Researcher: The target is protein NATD1 from Bursaphelenchus xylophilus: MLFQNCLLLVSKALVAKIELITVEMTSRIQHCAKSMQFFVNLKNGQKAVLDYKIKEGNILDMKHTFVPPEGRGQGLAEELVREGFQFAKSNKFQVYPTCSYVQRYAKEIATPEEQSLISKMWNKASL

The starting binder is a nanobody: QVQLQESGGGLVQPGGSLRLSCAASGTDISMALMGWYRQAPGKERELVASITFLGDTSYAESVEGRFTISRDNVKNTLYLQMNSLKPEDTAMYYCRDFVSESWGQGTQVTVSS

A model of the two together, with the target as the first chain:
Amino acid sequence: MLFQNCLLLVSKALVAKIELITVEMTSRIQHCAKSMQFFVNLKNGQKAVLDYKIKEGNILDMKHTFVPPEGRGQGLAEELVREGFQFAKSNKFQVYPTCSYVQRYAKEIATPEEQSLISKMWNKASL
Amino acid sequence: QVQLQESGGGLVQPGGSLRLSCAASGTDISMALMGWYRQAPGKERELVASITFLGDTSYAESVEGRFTISRDNVKNTLYLQMNSLKPEDTAMYYCRDFVSESWGQGTQVTVSS
């Protein structure tokens, strides 16, 4: 039970009975606070992941995004990064996009609100 | 249900010190990502200090060197030691569990001469 935050998402069947009446909008992205990772478990036992660290200055450094071949073509990398930005927004972190995919997300996909979370230190360094 | 209760705020003169406490239940803080926030009148809440599962800490630039976040895993309590307090530190202070997104009710810190 020590790692319950990192366990698989509660099954759809359990959620479906009551909460489906109001919400079928829960993210499939899970979050393990201990390993500092957002993830999705795939049917083949592999995970799609976004790894982060908290840097000095309360900056959320999005370091690594990986989607195994089994999970590709489903928009998982985009969903993982979007969840990372929502986490930063909810907790008032700035975002440092070390991962190259996150850099592309920030340029091509991110909303103005998400772009506003990018650390000033990153913006200055990337000029 | 995660429940957080802040205490330890008060009125203090500039240069003084206070220690805030955040008693937690419904979560094991030894395995949590947690932080302290503050909200001055008319401003948005800002994250001032955070601590990870491994005990790594991070601070906002405005408080670095003056504030120290820590925890007592036996008492399941998060602390903020605030030294060299300035009038601009006047705010309502909150603790938060980053993953459950739970807030405490806050404790007021007022620094005035």

Where do they meet?

Modeller: All structures and binding outcomes here are computational predictions, not assay results. Numbering runs sequentially along each chain, without an antibody scheme.

The binder's CDR1 and part of CDR2 lie against target A33, K34, M36 and Y52. Further along, CDR2 hydrogen-bonds to the target stretch from K55 to N58. CDR3 and framework Y37 meet a helix end and loop carrying target F87, N91, K92 and F93. Each candidate is made from the baseline, the best design so far.

Researcher: Summarise what T52I+F98L does to binding.

Modeller: Predicted binding falls sharply, with no reliable pose. In the baseline, binder T52 touches target M36, while F98 rests against target F87, N91 and F93. Leucine may fit that aromatic patch poorly, but either replacement could be responsible.

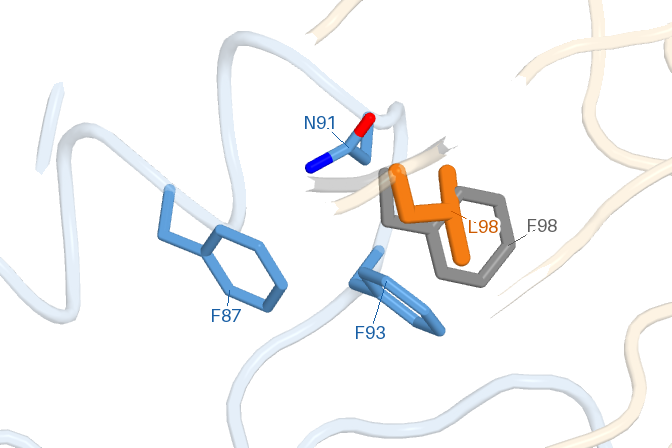
F98L on the baseline pose near target F87, N91 and F93, with the old side chain gray, the new orange and target residues blue. In every panel, a dashed line is a polar contact in that particular model; the description keeps to bonds found in a majority of the models.

Researcher: If built, would M31I+F98N beat the baseline?

Modeller: Probably not; it is predicted to fall far short, without a settled pose. Branched isoleucine replaces a flexible methionine against target K34, and asparagine puts a small polar group where a ring met the target's phenylalanines.

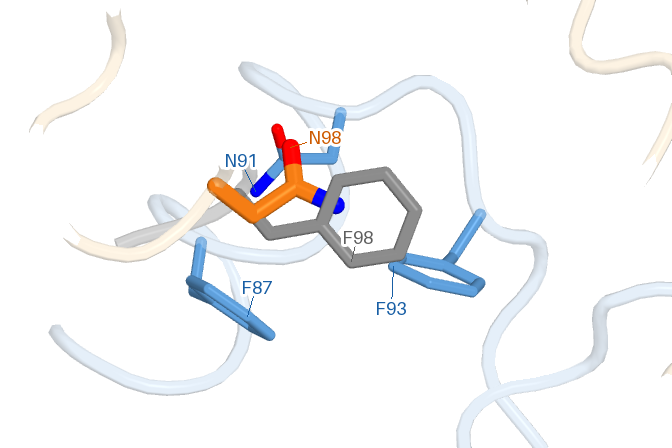
F98N on the baseline pose, beside target F87, N91 and F93.

Researcher: Is S50L+T52I+Y59E bad news for binding?

Modeller: Yes, predicted binding suffers badly, and the placement is uncertain. Leucine cannot keep binder S50's side-chain hydrogen bond to target N58, and isoleucine adds bulk beside target M36. Binder Y59 bonds to target G57 through its backbone, which glutamate could preserve, though nearby target E56 might repel it.

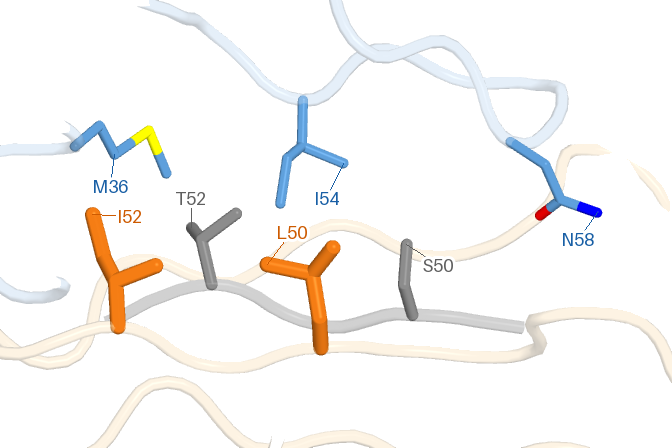
S50L+T52I with target M36, I54 and N58.

Researcher: Does S58L+Y59F+R96K gain or lose affinity?

Modeller: It loses much of its predicted affinity and has no dependable pose. Binder S58 hydrogen-bonds to the backbone of target K55, G57 and N58, which leucine's side chain cannot do. Lysine may also miss binder R96's bonds to target S90 and N91.

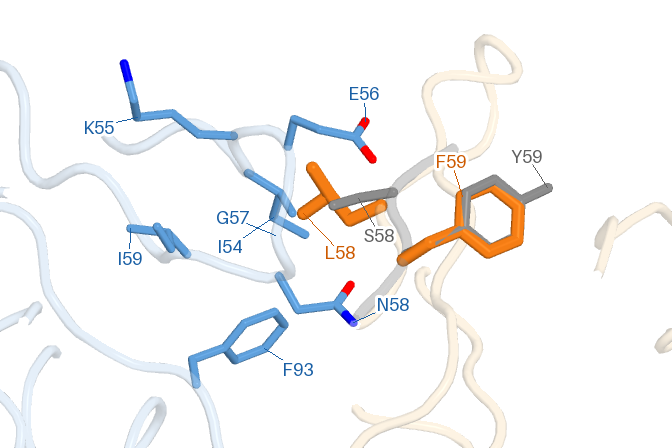
S58L+Y59F on the baseline pose, with target I54 through I59 and F93.

Researcher: What is the consequence of F53L+S58F?

Modeller: Greatly reduced predicted binding, with no clear docking. The binder gives up a ring against target K34 and gains one at 58, where it may crowd the loop that serine bonded to.

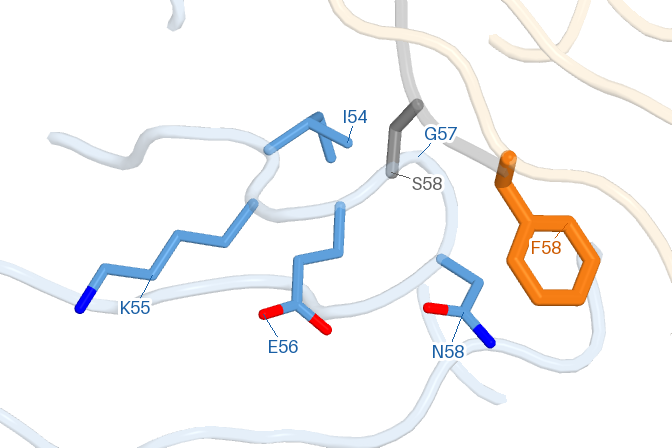
S58F beside target I54 through N58.

Researcher: Would T57R+F98W outperform the baseline?

Modeller: Probably not; it is modelled as far weaker, with no trustworthy pose. Binder T57 only grazes target E56, and any attraction from arginine fails to rescue the candidate. Tryptophan keeps position 98 aromatic but may be too large.

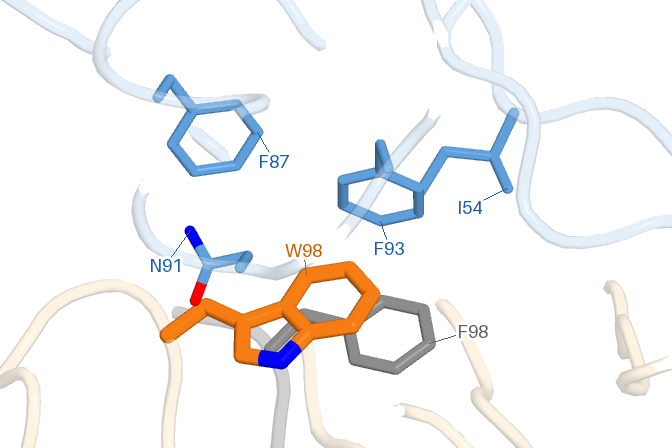
F98W with target I54, F87, N91 and F93.

Researcher: Does Y59F+F98Q hurt?

Modeller: Yes, predicted binding drops steeply and the pose is unresolved. Binder 59 loses only a hydroxyl that its backbone bond does not use, so I suspect polar glutamine against target F87 and F93.

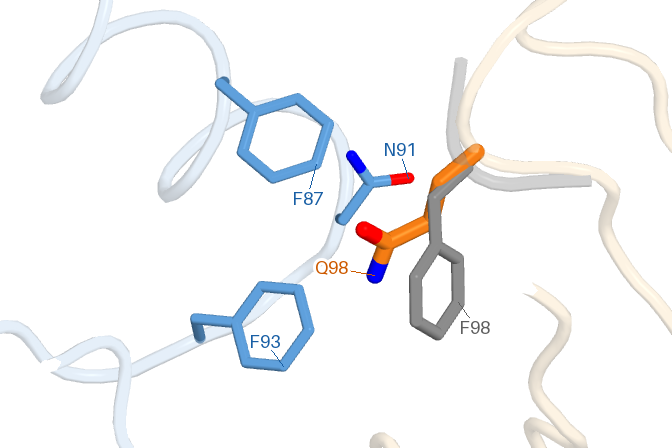
F98Q on the baseline pose, near target F87, N91 and F93.

Researcher: Which way does affinity move with S58R+F98S+V99G?

Modeller: Far down in the prediction, with no convincing pose. Arginine may crowd the target loop, serine removes the ring at binder 98, and glycine gives up light contact with target H31, A33 and F87. The starting design remains the baseline.

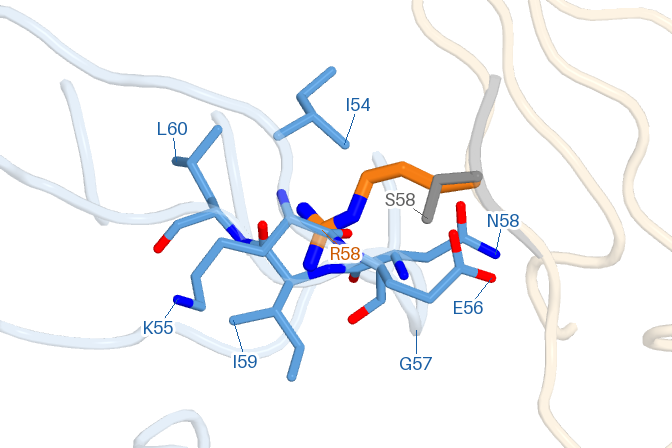
S58R on the baseline pose, beside target I54 through L60.

Researcher: Summarise the effect of I29F+M31Y+Y59H.

Modeller: Enhanced predicted binding, so this becomes the baseline. Binder 29 has no steady contact before or after. Y31 lies against target K34 as methionine did, perhaps offering the lysine a broader surface. H59's backbone bonds to target E56, where tyrosine's bonded to G57. Binder L33 also gains contact with target M36, and binder L47 with target K92. No single replacement can take the credit.

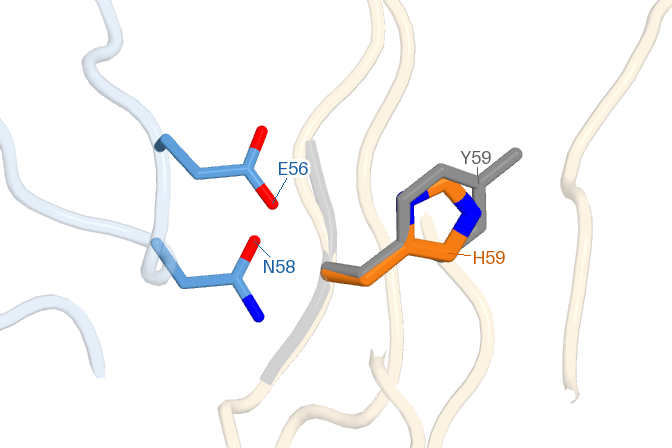
Y59H with target E56 and N58.

Researcher: Would L33M+T57S+S58D beat that baseline?

Modeller: Probably not; it is predicted to fall far short, with no reliable placement. Methionine may disturb binder L33's fit against target A33, M36 and Y52. Binder 57 has little contact to lose, while aspartate at 58 brings negative charge near target E56 and backbone carbonyls.

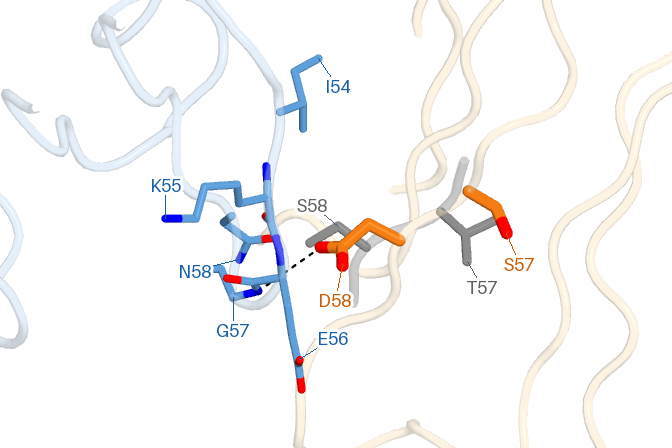
T57S+S58D beside target I54 through N58.

Researcher: Is F53Y+T57K bad news?

Modeller: No, good news: predicted binding rises, and both replacements carry forward. Binder Y53 stays against target K34, and K57, like threonine, only brushes target E56. An added hydroxyl or a complementary charge might help, but these contacts do not explain the gain.

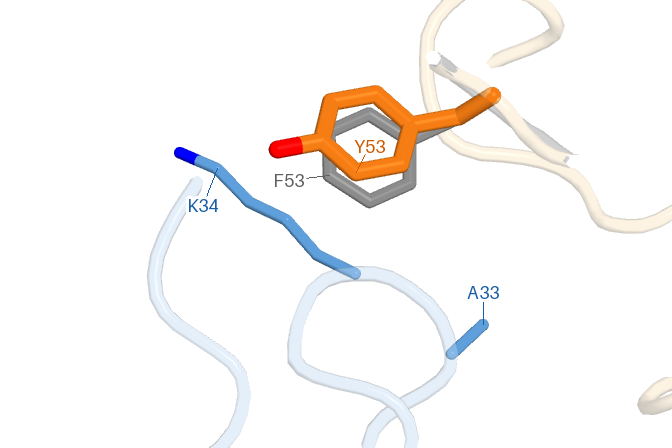
F53Y with target A33 and K34.

Researcher: Does Y31M alone gain or lose affinity?

Modeller: It loses a great deal of predicted affinity. Methionine fails to hold tyrosine's contact with target K34. Binder L33 also leaves target M36, and binder F98 loses its backbone bond to target N91, suggesting that the ring steadies the wider interface.

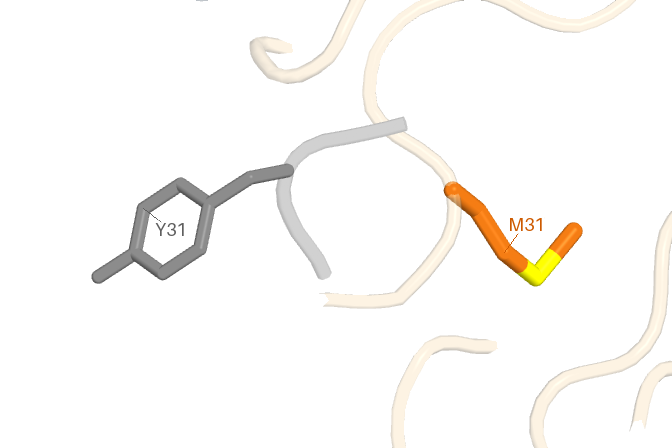
Y31M with the old binder laid onto the new pose, and no target residue close enough to draw.

Researcher: What does A32D+H59Y do?

Modeller: It greatly reduces predicted binding, leaving no settled pose. Binder A32 has no steady target contact, so aspartate might act by disturbing CDR1. In this baseline, H59's backbone bonds to target E56 and G57, an arrangement tyrosine might shift.

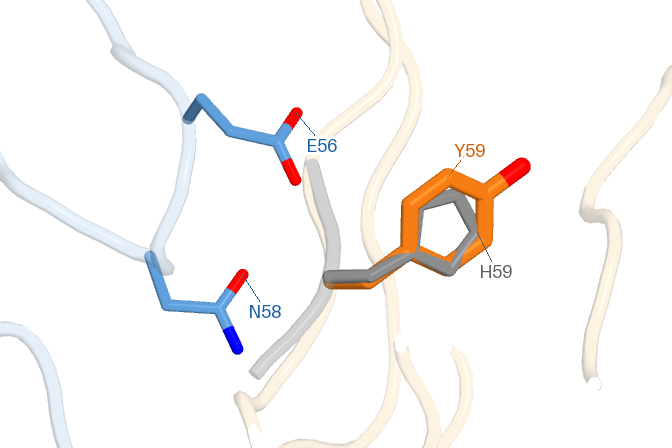
H59Y near target E56 and N58.

Researcher: If built, would S58G beat the baseline?

Modeller: Most likely, yes; it is predicted to bind better and is kept. Glycine gives up serine's hydrogen bonds and only skims target I54 through N58. Elsewhere, binder E44 gains a salt bridge with target K92, L47 a backbone bond to target N58, and T52 contact with target I54. Binder L33 loosens from target A33 and M36, and R96 loses its bond to target S90. Removing the side chain may let the target loop settle better against the framework, outweighing those losses.

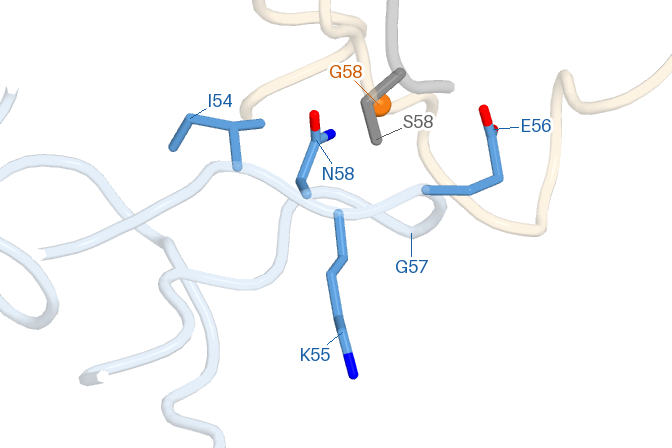
S58G beside target I54 through N58.

Researcher: Is Y31L+L33E harmful?

Modeller: Yes, predicted binding suffers greatly. Leucine still touches target K34, and glutamate makes closer contact with target A33 and Y52, even hydrogen-bonding to the latter. But the salt bridge to target K92 goes, along with binder S50's backbone bond to target N58 and V99's contact with target H31. Partly burying a charge may cost more than the new bond returns.

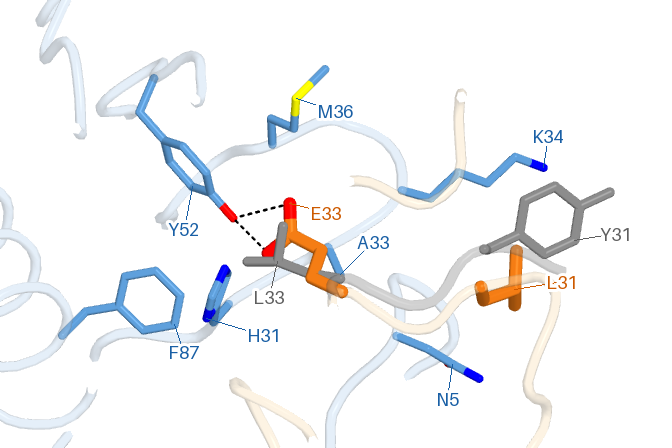
Y31L+L33E with target residues including A33, K34, M36 and Y52.

Researcher: Does Y31M+T52S+H59Y gain or lose affinity?

Modeller: It loses heavily in the prediction. Methionine still reaches target K34, but serine, lacking threonine's methyl, hardly meets target M36 and I54. Y59 trades histidine's bonds to target E56 and G57 for a backbone bond to N58. Binder V48 and S50 lose their own backbone bonds to that asparagine.

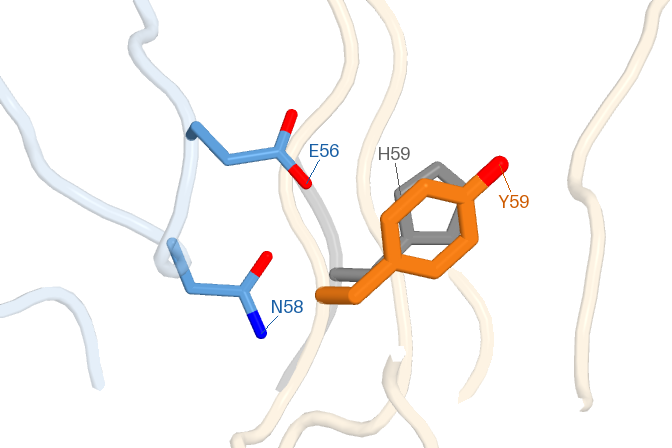
H59Y beside target E56 and N58.

Researcher: Summarise Y31M alone, now that the baseline carries G58.

Modeller: Reduced predicted binding. Position 31 again loses target K34, and binder V99 leaves target H31. Binder F29 now meets target K34 and binder A32 meets target A33, which may explain why the loss is milder than before.

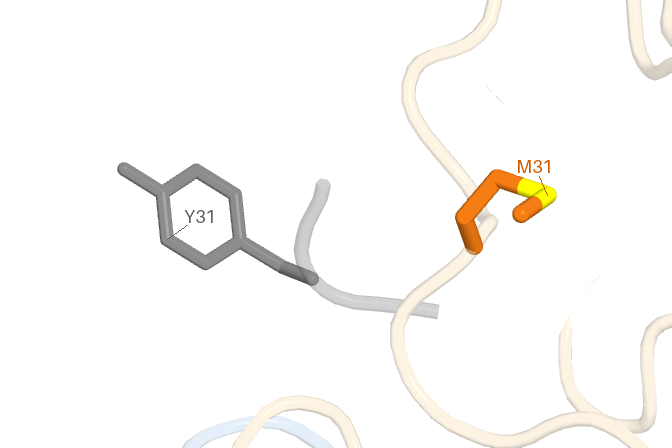
Y31M with the old binder overlaid on the new pose, and no target residue within drawing range.

Researcher: Would F29L+Y31M+G58S beat the baseline?

Modeller: Probably not; it is predicted to be far weaker. Binder 29 still lacks steady contact, and M31 touches target K34. Serine restores its bonds to the target loop, yet binder L47, V48 and S50 lose their backbone bonds to target N58. That fits glycine allowing better backbone contact, though Y31M is costly by itself.

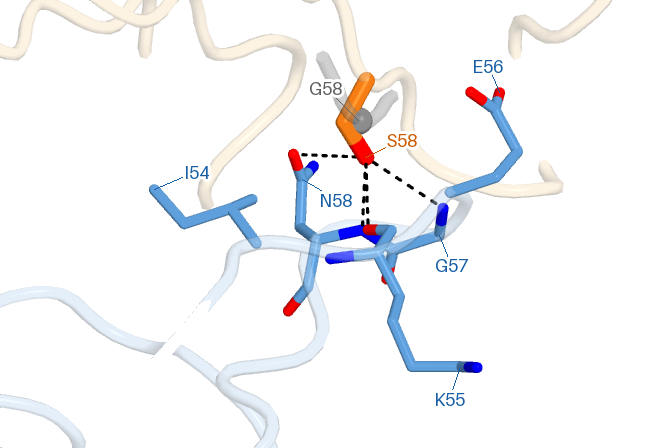
G58S with target I54 through N58.

Researcher: Which design is best overall?

Modeller: The one carrying I29F+M31Y+F53Y+T57K+S58G+Y59H, predicted to bind far better than the start, with a confidently modelled interface: QVQLQESGGGLVQPGGSLRLSCAASGTDFSYALMGWYRQAPGKERELVASITYLGDKGHAESVEGRFTISRDNVKNTLYLQMNSLKPEDTAMYYCRDFVSESWGQGTQVTVSS

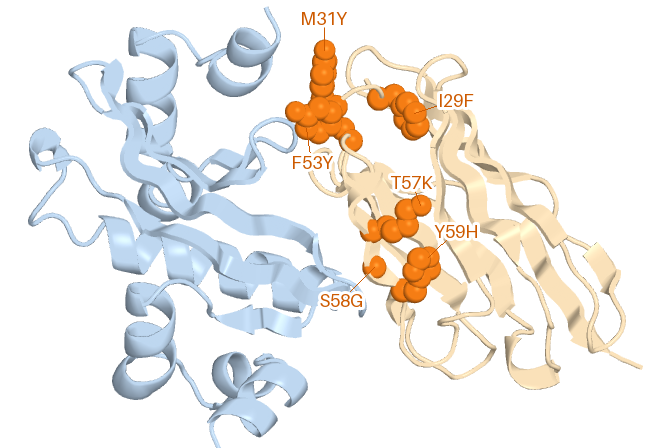
The final complex, target pale blue and binder pale orange, with side chains changed from the start as orange spheres.

Researcher: What does this target want from a binder?

Modeller: The predictions favor aromatic side chains around target K34. Tyrosine beats methionine at binder 31, and binder Y53 both touches that lysine and bonds to its backbone.

At the target's E56 to N58 loop, they favor glycine at binder 58, with backbone bonds from L47, V48 and S50. Binder H59 engages target E56 and G57, and T52 covers target M36 and I54, though neither is tested alone.

Against target F87, N91 and F93, they favor keeping binder F98, supported by Y37 and R96 bonding to target N91 and E44 pairing with target K92.

They disfavor bulk or charge at binder 58, acidic residues at 32 or 33, and every replacement tried for F98, although each of those warnings comes from candidates with several replacements.